# Minibinder substitutions against a Bacteroidota response regulator

The target is a response regulator transcription factor from Bacteroidota.

Target sequence: MTLRCLLVDDEPPALEIIESYVDMVDGLEVVGKCHNAIQAFGLLQSTPVDLMFLDIKMPKLLGTDFVRSLRQSPKVIFTTAYSEYAIEGYELDVVDYLLKPIPFERFLRAVSKAMNNGSSASINSPQIESISSSEIDKPSEAPTPNSFLYFRVDRKMVKVFTRDILYVESLKDYVKIVTENARPLVVKQSISSLEEMLPETHFLRIHRSFIVAVDKIAAYTPSFVDVAGQELPIGRLFHKEVGRVLKF

Starting binder: MSFSELILEAMKTQQALSENPDSEELYQRAKRLLEEMRDAAKTPEQREDLRQLIEIFRRQEAERERRRRRQ

Co-folded model of the target and the binder:
Amino acid sequence: MTLRCLLVDDEPPALEIIESYVDMVDGLEVVGKCHNAIQAFGLLQSTPVDLMFLDIKMPKLLGTDFVRSLRQSPKVIFTTAYSEYAIEGYELDVVDYLLKPIPFERFLRAVSKAMNNGSSASINSPQIESISSSEIDKPSEAPTPNSFLYFRVDRKMVKVFTRDILYVESLKDYVKIVTENARPLVVKQSISSLEEMLPETHFLRIHRSFIVAVDKIAAYTPSFVDVAGQELPIGRLFHKEVGRVLKF
Amino acid sequence: MSFSELILEAMKTQQALSENPDSEELYQRAKRLLEEMRDAAKTPEQREDLRQLIEIFRRQEAERERRRRRQ
Repeated sequence: MTLRCLLVDDEPPALEIIESYVDMVDGLEVVGKCHNAIQAFGLLQSTPVDLMFLDIKMPKLLGTDFVRSLRQSPKVIFTTAYSEYAIEGYELDVVDYLLKPIPFERFLRAVSKAMNNGSSASINSPQIESISSSEIDKPSEAPTPNSFLYFRVDRKMVKVFTRDILYVESLKDYVKIVTENARPLVVKQSISSLEEMLPETHFLRIHRSFIVAVDKIAAYTPSFVDVAGQELPIGRLFHKEVGRVLKF
Repeated sequence: MSFSELILEAMKTQQALSENPDSEELYQRAKRLLEEMRDAAKTPEQREDLRQLIEIFRRQEAERERRRRRQ
């Protein structure tokens, strides 16, 4: 079955990225590209749409307000660069919530959810959302408090702010994401894929099995780092890069 | 009502009219909302938004007229 997709974003590069992803997936078809909510509304009145990718923060109208105004809405996947809209997305019972820049694996997971309507998620779909430094134009002495990822845990997406991540540990086919003030998450993901999603300025791969949040390191030696009372080893193959970043 | 709120009400009303195309009440309400938006529009961007909603409404008018002729 082919899902008819509507793409809504006021930024042409964002539309181009999602369009290219739709073109790579059999069973998806772009039926329209719109730059604002009114164009999208007009197309929805005249064209069947099964799935809508919608920027949550558009000029003049929030994507969430637009969706609330629809009497019959297609399935919705929100896209955003800003974490402050994540809660509103859940209130609308949308399919998924994607942080730009969107990795292809994250796109596939969201679309798989829209296609399967409650079927078990595909195990071969990545469950990770790319974190850009959502510090759009800020070099930062401080962490980026609004940057976040969604992780799939037990058939639901769990939002995790990057500022809350202490470290990541690889457990064979899974990663354990250790966070401040919450229980660790165990997700089916490779540590290498997660490394690509985390902001390079804030996270450091120190071992084949560990990624650490640099601003959470309490102490270190050439052999290990101490994060939240845990001594995490520095791998032999990572020693040079870790030494460069930590200046030892 | 702010201009954004008028947009949302117009969208809701035009959708309801699409589901009940013979409703004179919904037709007149959609028309009044567009007139109110015309009076409230102050920027070029708001006027373009209004133009697009008017275009959608005119398609509904044409469909409504076509249905009436088939009877």

All structures and binding changes here come from a computational model judging predicted interfaces, and none is measured.

## Helix 1 of the binder

Candidate 1 combines p.Lys12Ser and p.Gln14Met, and is predicted to bind better than the starting binder. Lys12 rests on target Ser69, whereas the shorter serine only grazes target Ser69 and Arg71. Met14 keeps the contact with target Phe41, and its nonpolar side chain may suit that ring better than an amide, though neither substitution is tested alone. Both carry forward in the reference, the best design so far.

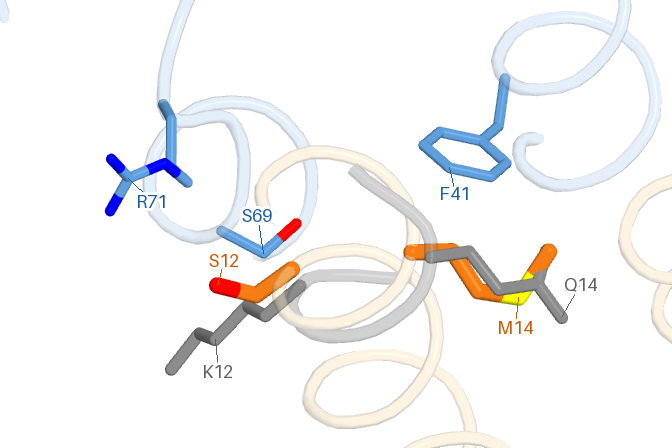
p.Lys12Ser and p.Gln14Met near target Phe41, Ser69 and Arg71, with old side chains gray, new ones orange and target residues blue. These views use one predicted model apiece and draw its polar contacts as dashes; only those that persist from model to model count as bonds in the text.

Candidate 2 carries p.Leu8Met and p.Ala16Met; predicted affinity falls below the reference. Met8 meets target Leu61, Asp65 and Ser69 just as leucine does, and Met16 still lies against target Arg71. These unchanged contacts do not explain the loss. The pair is dropped.

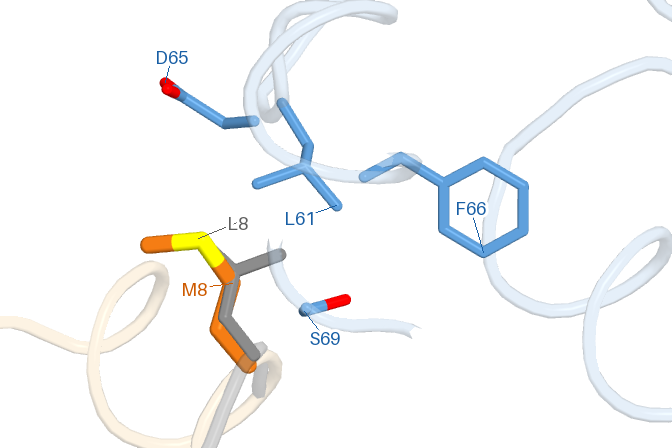
p.Leu8Met near target Leu61, Asp65, Phe66 and Ser69.

After p.Leu8Arg and p.Gln15Met, candidate 3 is expected to bind far more loosely. Arg8 forms a salt bridge with target Asp65 but leaves Leu61 and Ser69. Binder Gln15 packs on target Phe41, Leu70 and Arg71 and hydrogen-bonds to the backbone of Arg71 and Gln72; methionine keeps only the Phe41 contact. The new charge pair apparently cannot repay these losses, and the reference stays.

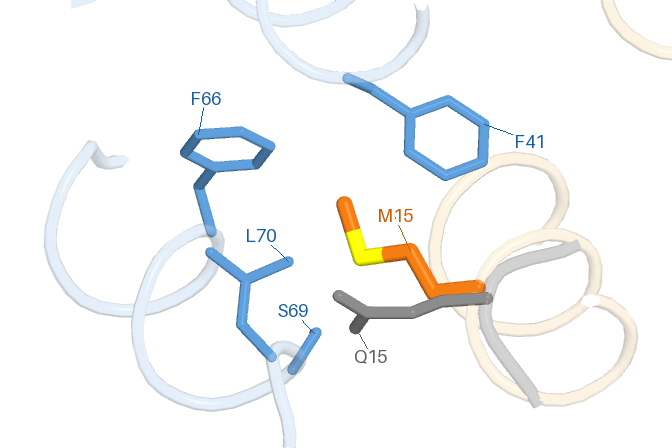
p.Gln15Met near target Phe41, Phe66, Ser69 and Leu70, with the old binder laid onto the new pose.

Introducing p.Leu8His in candidate 4 sharply decreases computed affinity. Histidine still touches target Leu61 and Asp65, and hydrogen-bonds to Ser69. However, binder Ser4 loses its bond to the backbone of target Lys60, binder Ile7 leaves target Ile38, and binder Met11 leaves target Ala37. The polar ring may unsettle this end of the helix. Leu8 is retained.

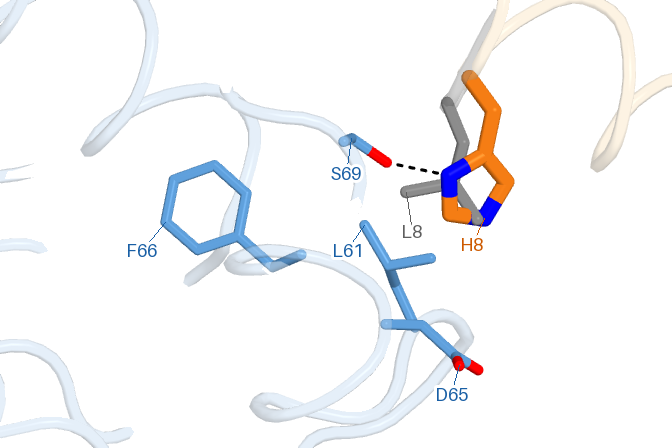
p.Leu8His near target Leu61, Asp65, Phe66 and Ser69.

## Helix 2 and the middle of the interface

Relative to the reference, candidate 5, p.Glu25Ala, is predicted to bind about the same. Neither side chain at this helix 2 position makes steady contact with the target, so removing the charge plausibly matters little. The substitution is not adopted.

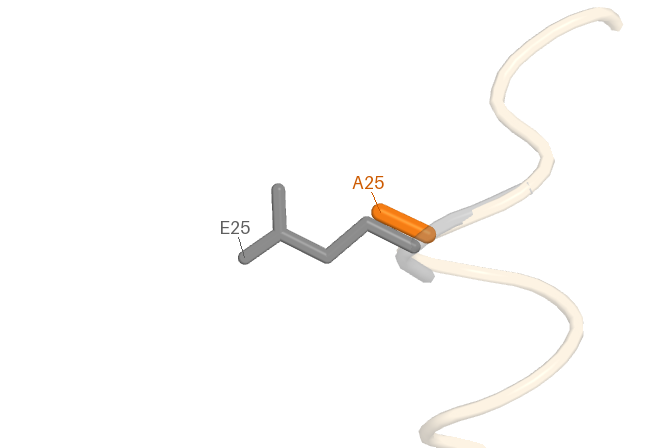
p.Glu25Ala, with no target residue close enough to be drawn.

Candidate 6 carries p.Met11Glu and p.Ile56Thr; modelled affinity drops far below the reference. Binder Met11 normally covers target Ala37, Ile38, Phe41 and Phe66, while Ile56 on helix 3 meets target Phe41 and Gly42. The candidate has no reliable placement on the target. Burying a carboxylate in this nonpolar patch is probably costly, though threonine may contribute too. Both are discarded.

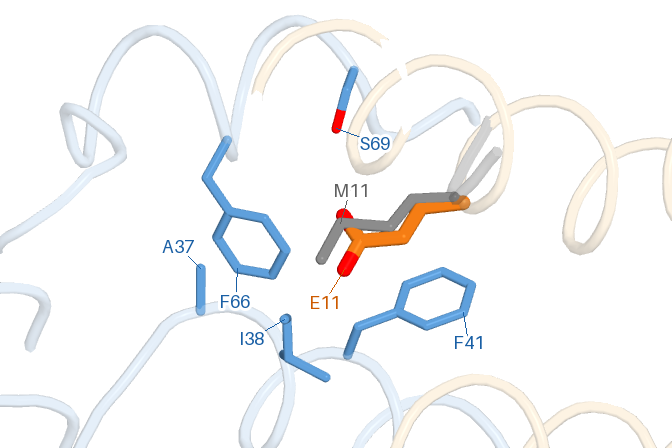
p.Met11Glu with target Ala37, Ile38, Phe41, Phe66 and Ser69.

After p.Gln15Phe and p.Glu19Ala, candidate 7 is expected to bind more loosely. Phe15 lies against target Phe41, Leu70 and Gln72, but its ring cannot make the glutamine's hydrogen bonds to the target backbone. Ala19 gives up the glutamate's salt bridge with target Arg71. Either polar loss could be responsible, and the reference is unchanged.

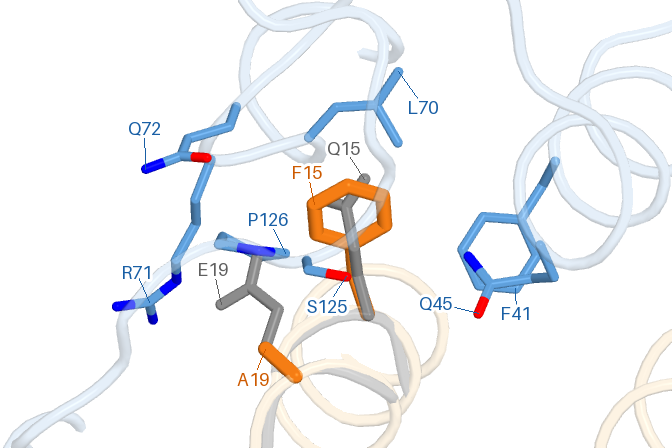
p.Gln15Phe and p.Glu19Ala near target Phe41, Gln45, Leu70, Arg71 and Gln72, with the old binder laid onto the new pose.

Introducing p.Met11Ile and p.Glu25Ala in candidate 8 leaves predicted affinity about level. Ile11 holds target Phe41 and Phe66 but no longer reaches Ala37 or Ile38, and position 25 stays clear of the target. New hydrogen bonds, from binder Ser12 to the target Ser69 backbone and from binder Ser18 to target Gln45, may offset the lost packing. The pair is not taken up.

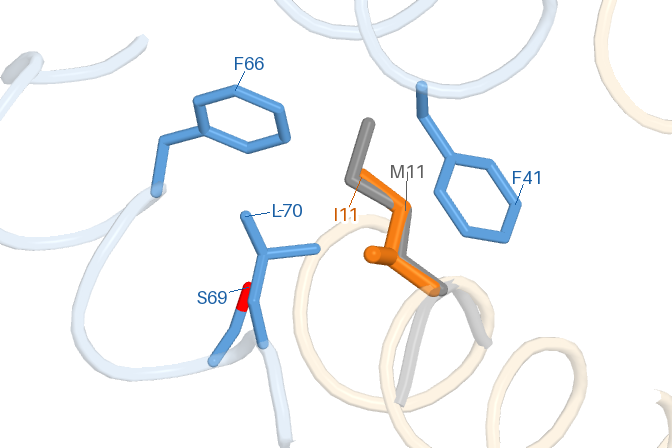
p.Met11Ile near target Phe41, Phe66, Ser69 and Leu70, with the old binder laid onto the new pose.

Relative to the reference, candidate 9, with p.Gln15Met and p.Glu19Tyr, is predicted to bind worse. Met15 touches target Phe41 and Leu70 without the backbone hydrogen bonds. Tyr19 trades the salt bridge with target Arg71 for packing and a hydrogen bond at target Gln72. Binder Ala16 also leaves Arg71, suggesting a weaker hold on this target loop. Neither substitution is kept.

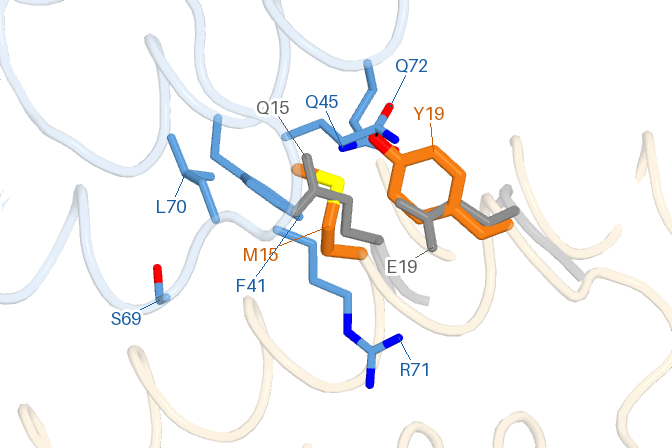
p.Gln15Met and p.Glu19Tyr near target Phe41, Leu70, Arg71 and Gln72.

Candidate 10 carries p.Met11Glu and p.Ile56Ala; computed affinity is greatly decreased. Again the binder cannot be placed with confidence. The glutamate shared with candidate 6 is a likely cause, but both candidates also shrink the side chain facing target Phe41 and Gly42, so the effects cannot be separated. The reference stands.

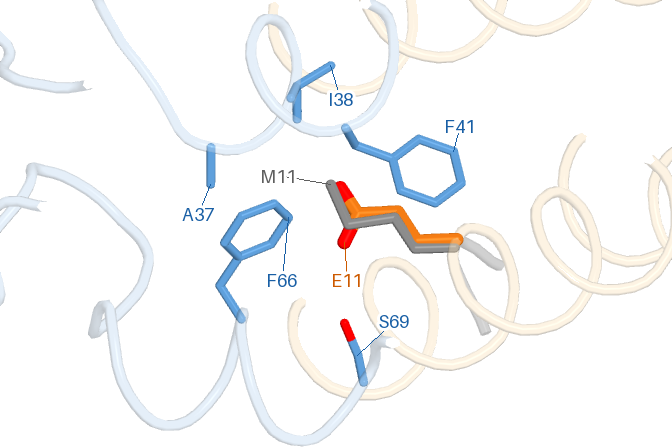
p.Met11Glu with target Ala37, Ile38, Phe41, Phe66 and Ser69.

## Helix 3 and its neighbors

After p.Ser12Ala and p.Ile56Phe, candidate 11 is expected to bind far more loosely. Ala12 skims target Ser69, much as serine does, and Phe56 keeps the isoleucine's partners, target Phe41 and Gly42. A large ring might fit poorly there, but the contacts themselves offer no explanation. Both substitutions are set aside.

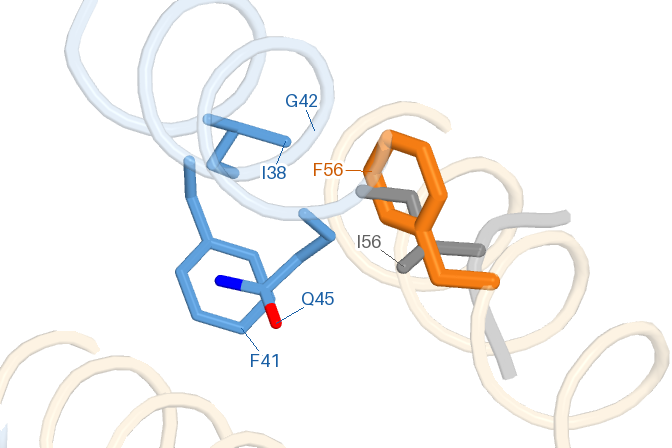
p.Ile56Phe near target Ile38, Phe41, Gly42 and Gln45.

Introducing p.Asp49Tyr in candidate 12 decreases predicted affinity. Binder Asp49 touches target Ile38 and forms a salt bridge with target Lys60. Tyrosine spreads across target Asn36, Ile38 and Lys60 and hydrogen-bonds to the Pro59 backbone, while other helix 3 residues gain contacts too. The charge pair seems to be worth more than this broader footprint. Asp49 stays.

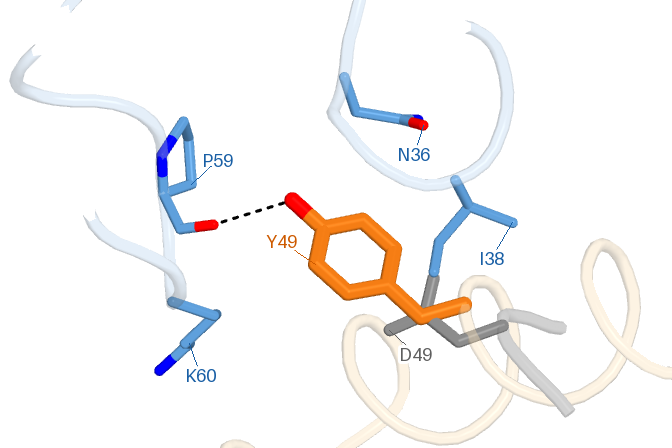
p.Asp49Tyr near target Asn36, Ile38, Pro59 and Lys60.

## Around target Phe41, Ile38 and the Arg71 loop

Relative to the reference, candidate 13, with p.Gln15Ser and p.Leu26Phe, is predicted to bind better. Ser15 gives up target Phe41 and the bond to Gln72, but keeps its packing on Leu70 and Arg71 and the hydrogen bond to the Arg71 backbone. Phe26 on helix 2 brushes target Arg71, where leucine has no steady contact. Binder Ser18 and Ile56 now reach target Gln45. The small polar residue may let the helix settle differently, although the credit cannot be divided. This becomes the reference.

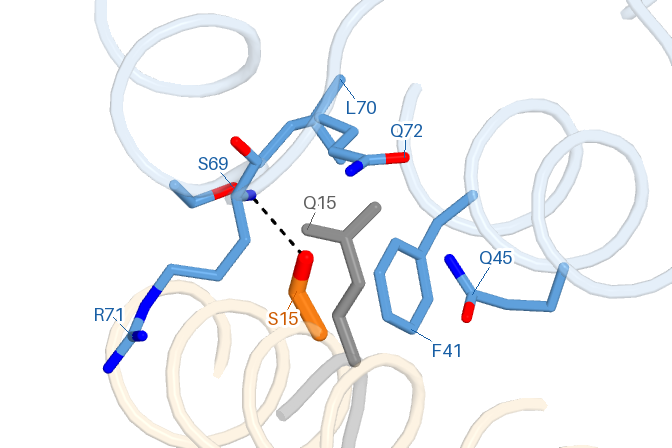
p.Gln15Ser near target Phe41, Gln45, Leu70, Arg71 and Gln72.

Candidate 14 carries p.Leu8Phe and p.Ser15Leu; modelled affinity falls far below the new reference. Phe8 touches target Ser69 in place of Leu61 and Asp65. Leu15 packs on target Phe41, Leu70 and Arg71 but cannot supply the hydrogen bond to the Arg71 backbone. Both substitutions remove established contacts, so either may be at fault, and both are dropped.

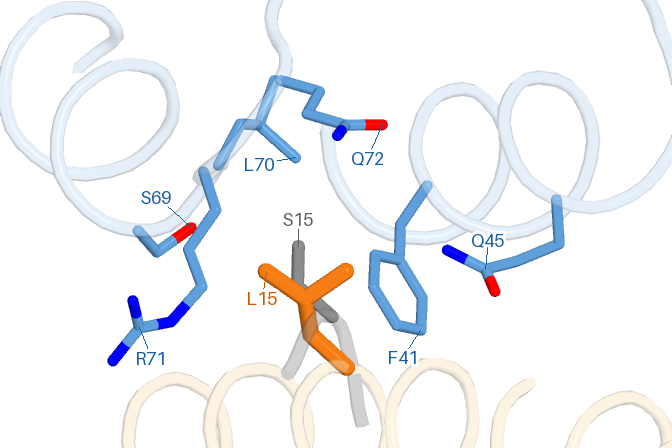
p.Ser15Leu near target Phe41, Ser69, Leu70 and Arg71.

After p.Met11Ile alone, candidate 15 is expected to bind more tightly. Isoleucine again keeps target Phe41 and Phe66 while releasing Ala37 and Ile38. Binder Ser15 shifts its packing from target Arg71 to Phe41 and retains its hydrogen bond. The compact side chain may fit the aromatic patch better in this background; the level result of candidate 8 suggests that the benefit depends on nearby residues. This is now the reference.

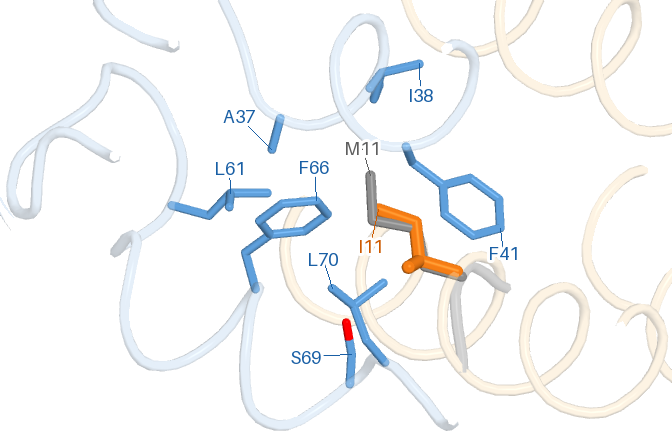
p.Met11Ile near target Ala37, Ile38, Phe41 and Phe66.

Introducing p.Leu53Arg in candidate 16 greatly decreases computed affinity. Binder Leu53 on helix 3 rests against target Ile38, and with arginine there no dependable binding arrangement emerges. A long, charged side chain probably suits this hydrophobic contact poorly. Leu53 is retained.

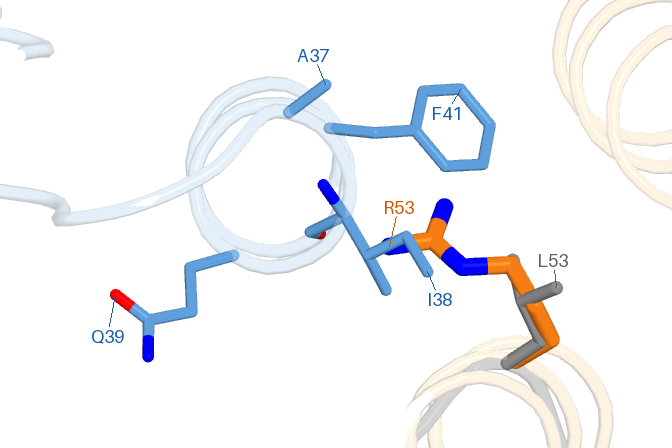
p.Leu53Arg laid onto the earlier design's pose, near target Ala37, Ile38, Gln39 and Phe41.

Relative to the reference, candidate 17, p.Ser15Pro, is predicted to bind worse. Position 15 loses its packing on target Phe41 and Leu70 and its bond to the Arg71 backbone. Its own backbone now hydrogen-bonds to target Gln45, which binder Ser18 releases. Proline lacks serine's hydroxyl and may also distort helix 1. Ser15 stays.

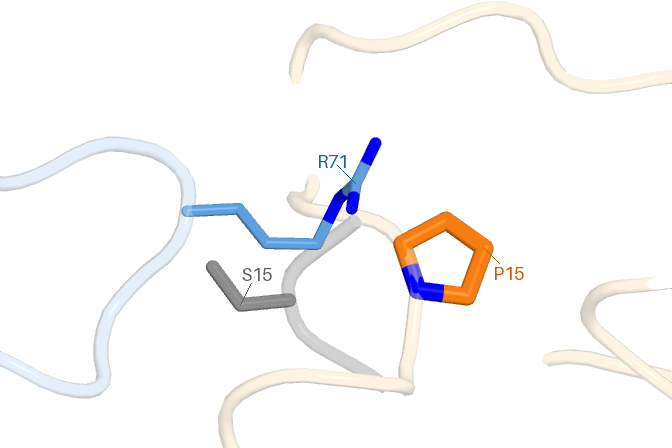
p.Ser15Pro near target Arg71, with the old binder laid onto the new pose.

## What this target wants from a binder

The best design is candidate 15, predicted to bind far better than the start. It carries p.Met11Ile, p.Lys12Ser, p.Gln14Met, p.Gln15Ser and p.Leu26Phe.

Final binder: MSFSELILEAISTMSALSENPDSEEFYQRAKRLLEEMRDAAKTPEQREDLRQLIEIFRRQEAERERRRRRQ

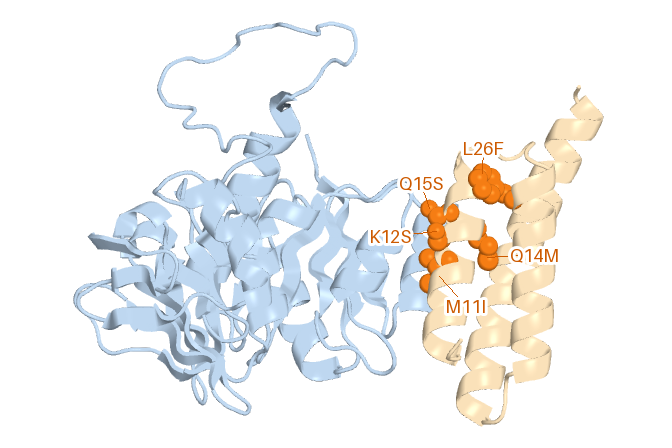
The final complex, with the target pale blue, the binder pale orange and side chains that differ from the start as orange spheres.

The predictions favor a core of medium-sized nonpolar binder residues: Ile11 on target Phe41 and Phe66, Met14 and Ile56 beside Phe41, Ile7 and Leu53 on Ile38, and Leu8 on Leu61 and Asp65.

Around that core they favor specific polar partners. Binder position 15 does best with a side chain that hydrogen-bonds to the target Arg71 backbone, a bond absent from every lower-ranked replacement there. Binder Asp49 pairs with target Lys60. The best design also has binder Ser4 bonding to the Lys60 backbone, Ser18 bonding to target Gln45, and Glu19 beside target Arg71 and Gln72.

The predictions disfavor charge at binder positions 11 and 53, nonpolar residues at 15, tyrosine at 49, and the tested replacements of Leu8 and Ile56, though many of these appear only in pairs. Extra contacts alone do not ensure higher predicted affinity, especially when they cost a salt bridge or a hydrogen bond to the target backbone.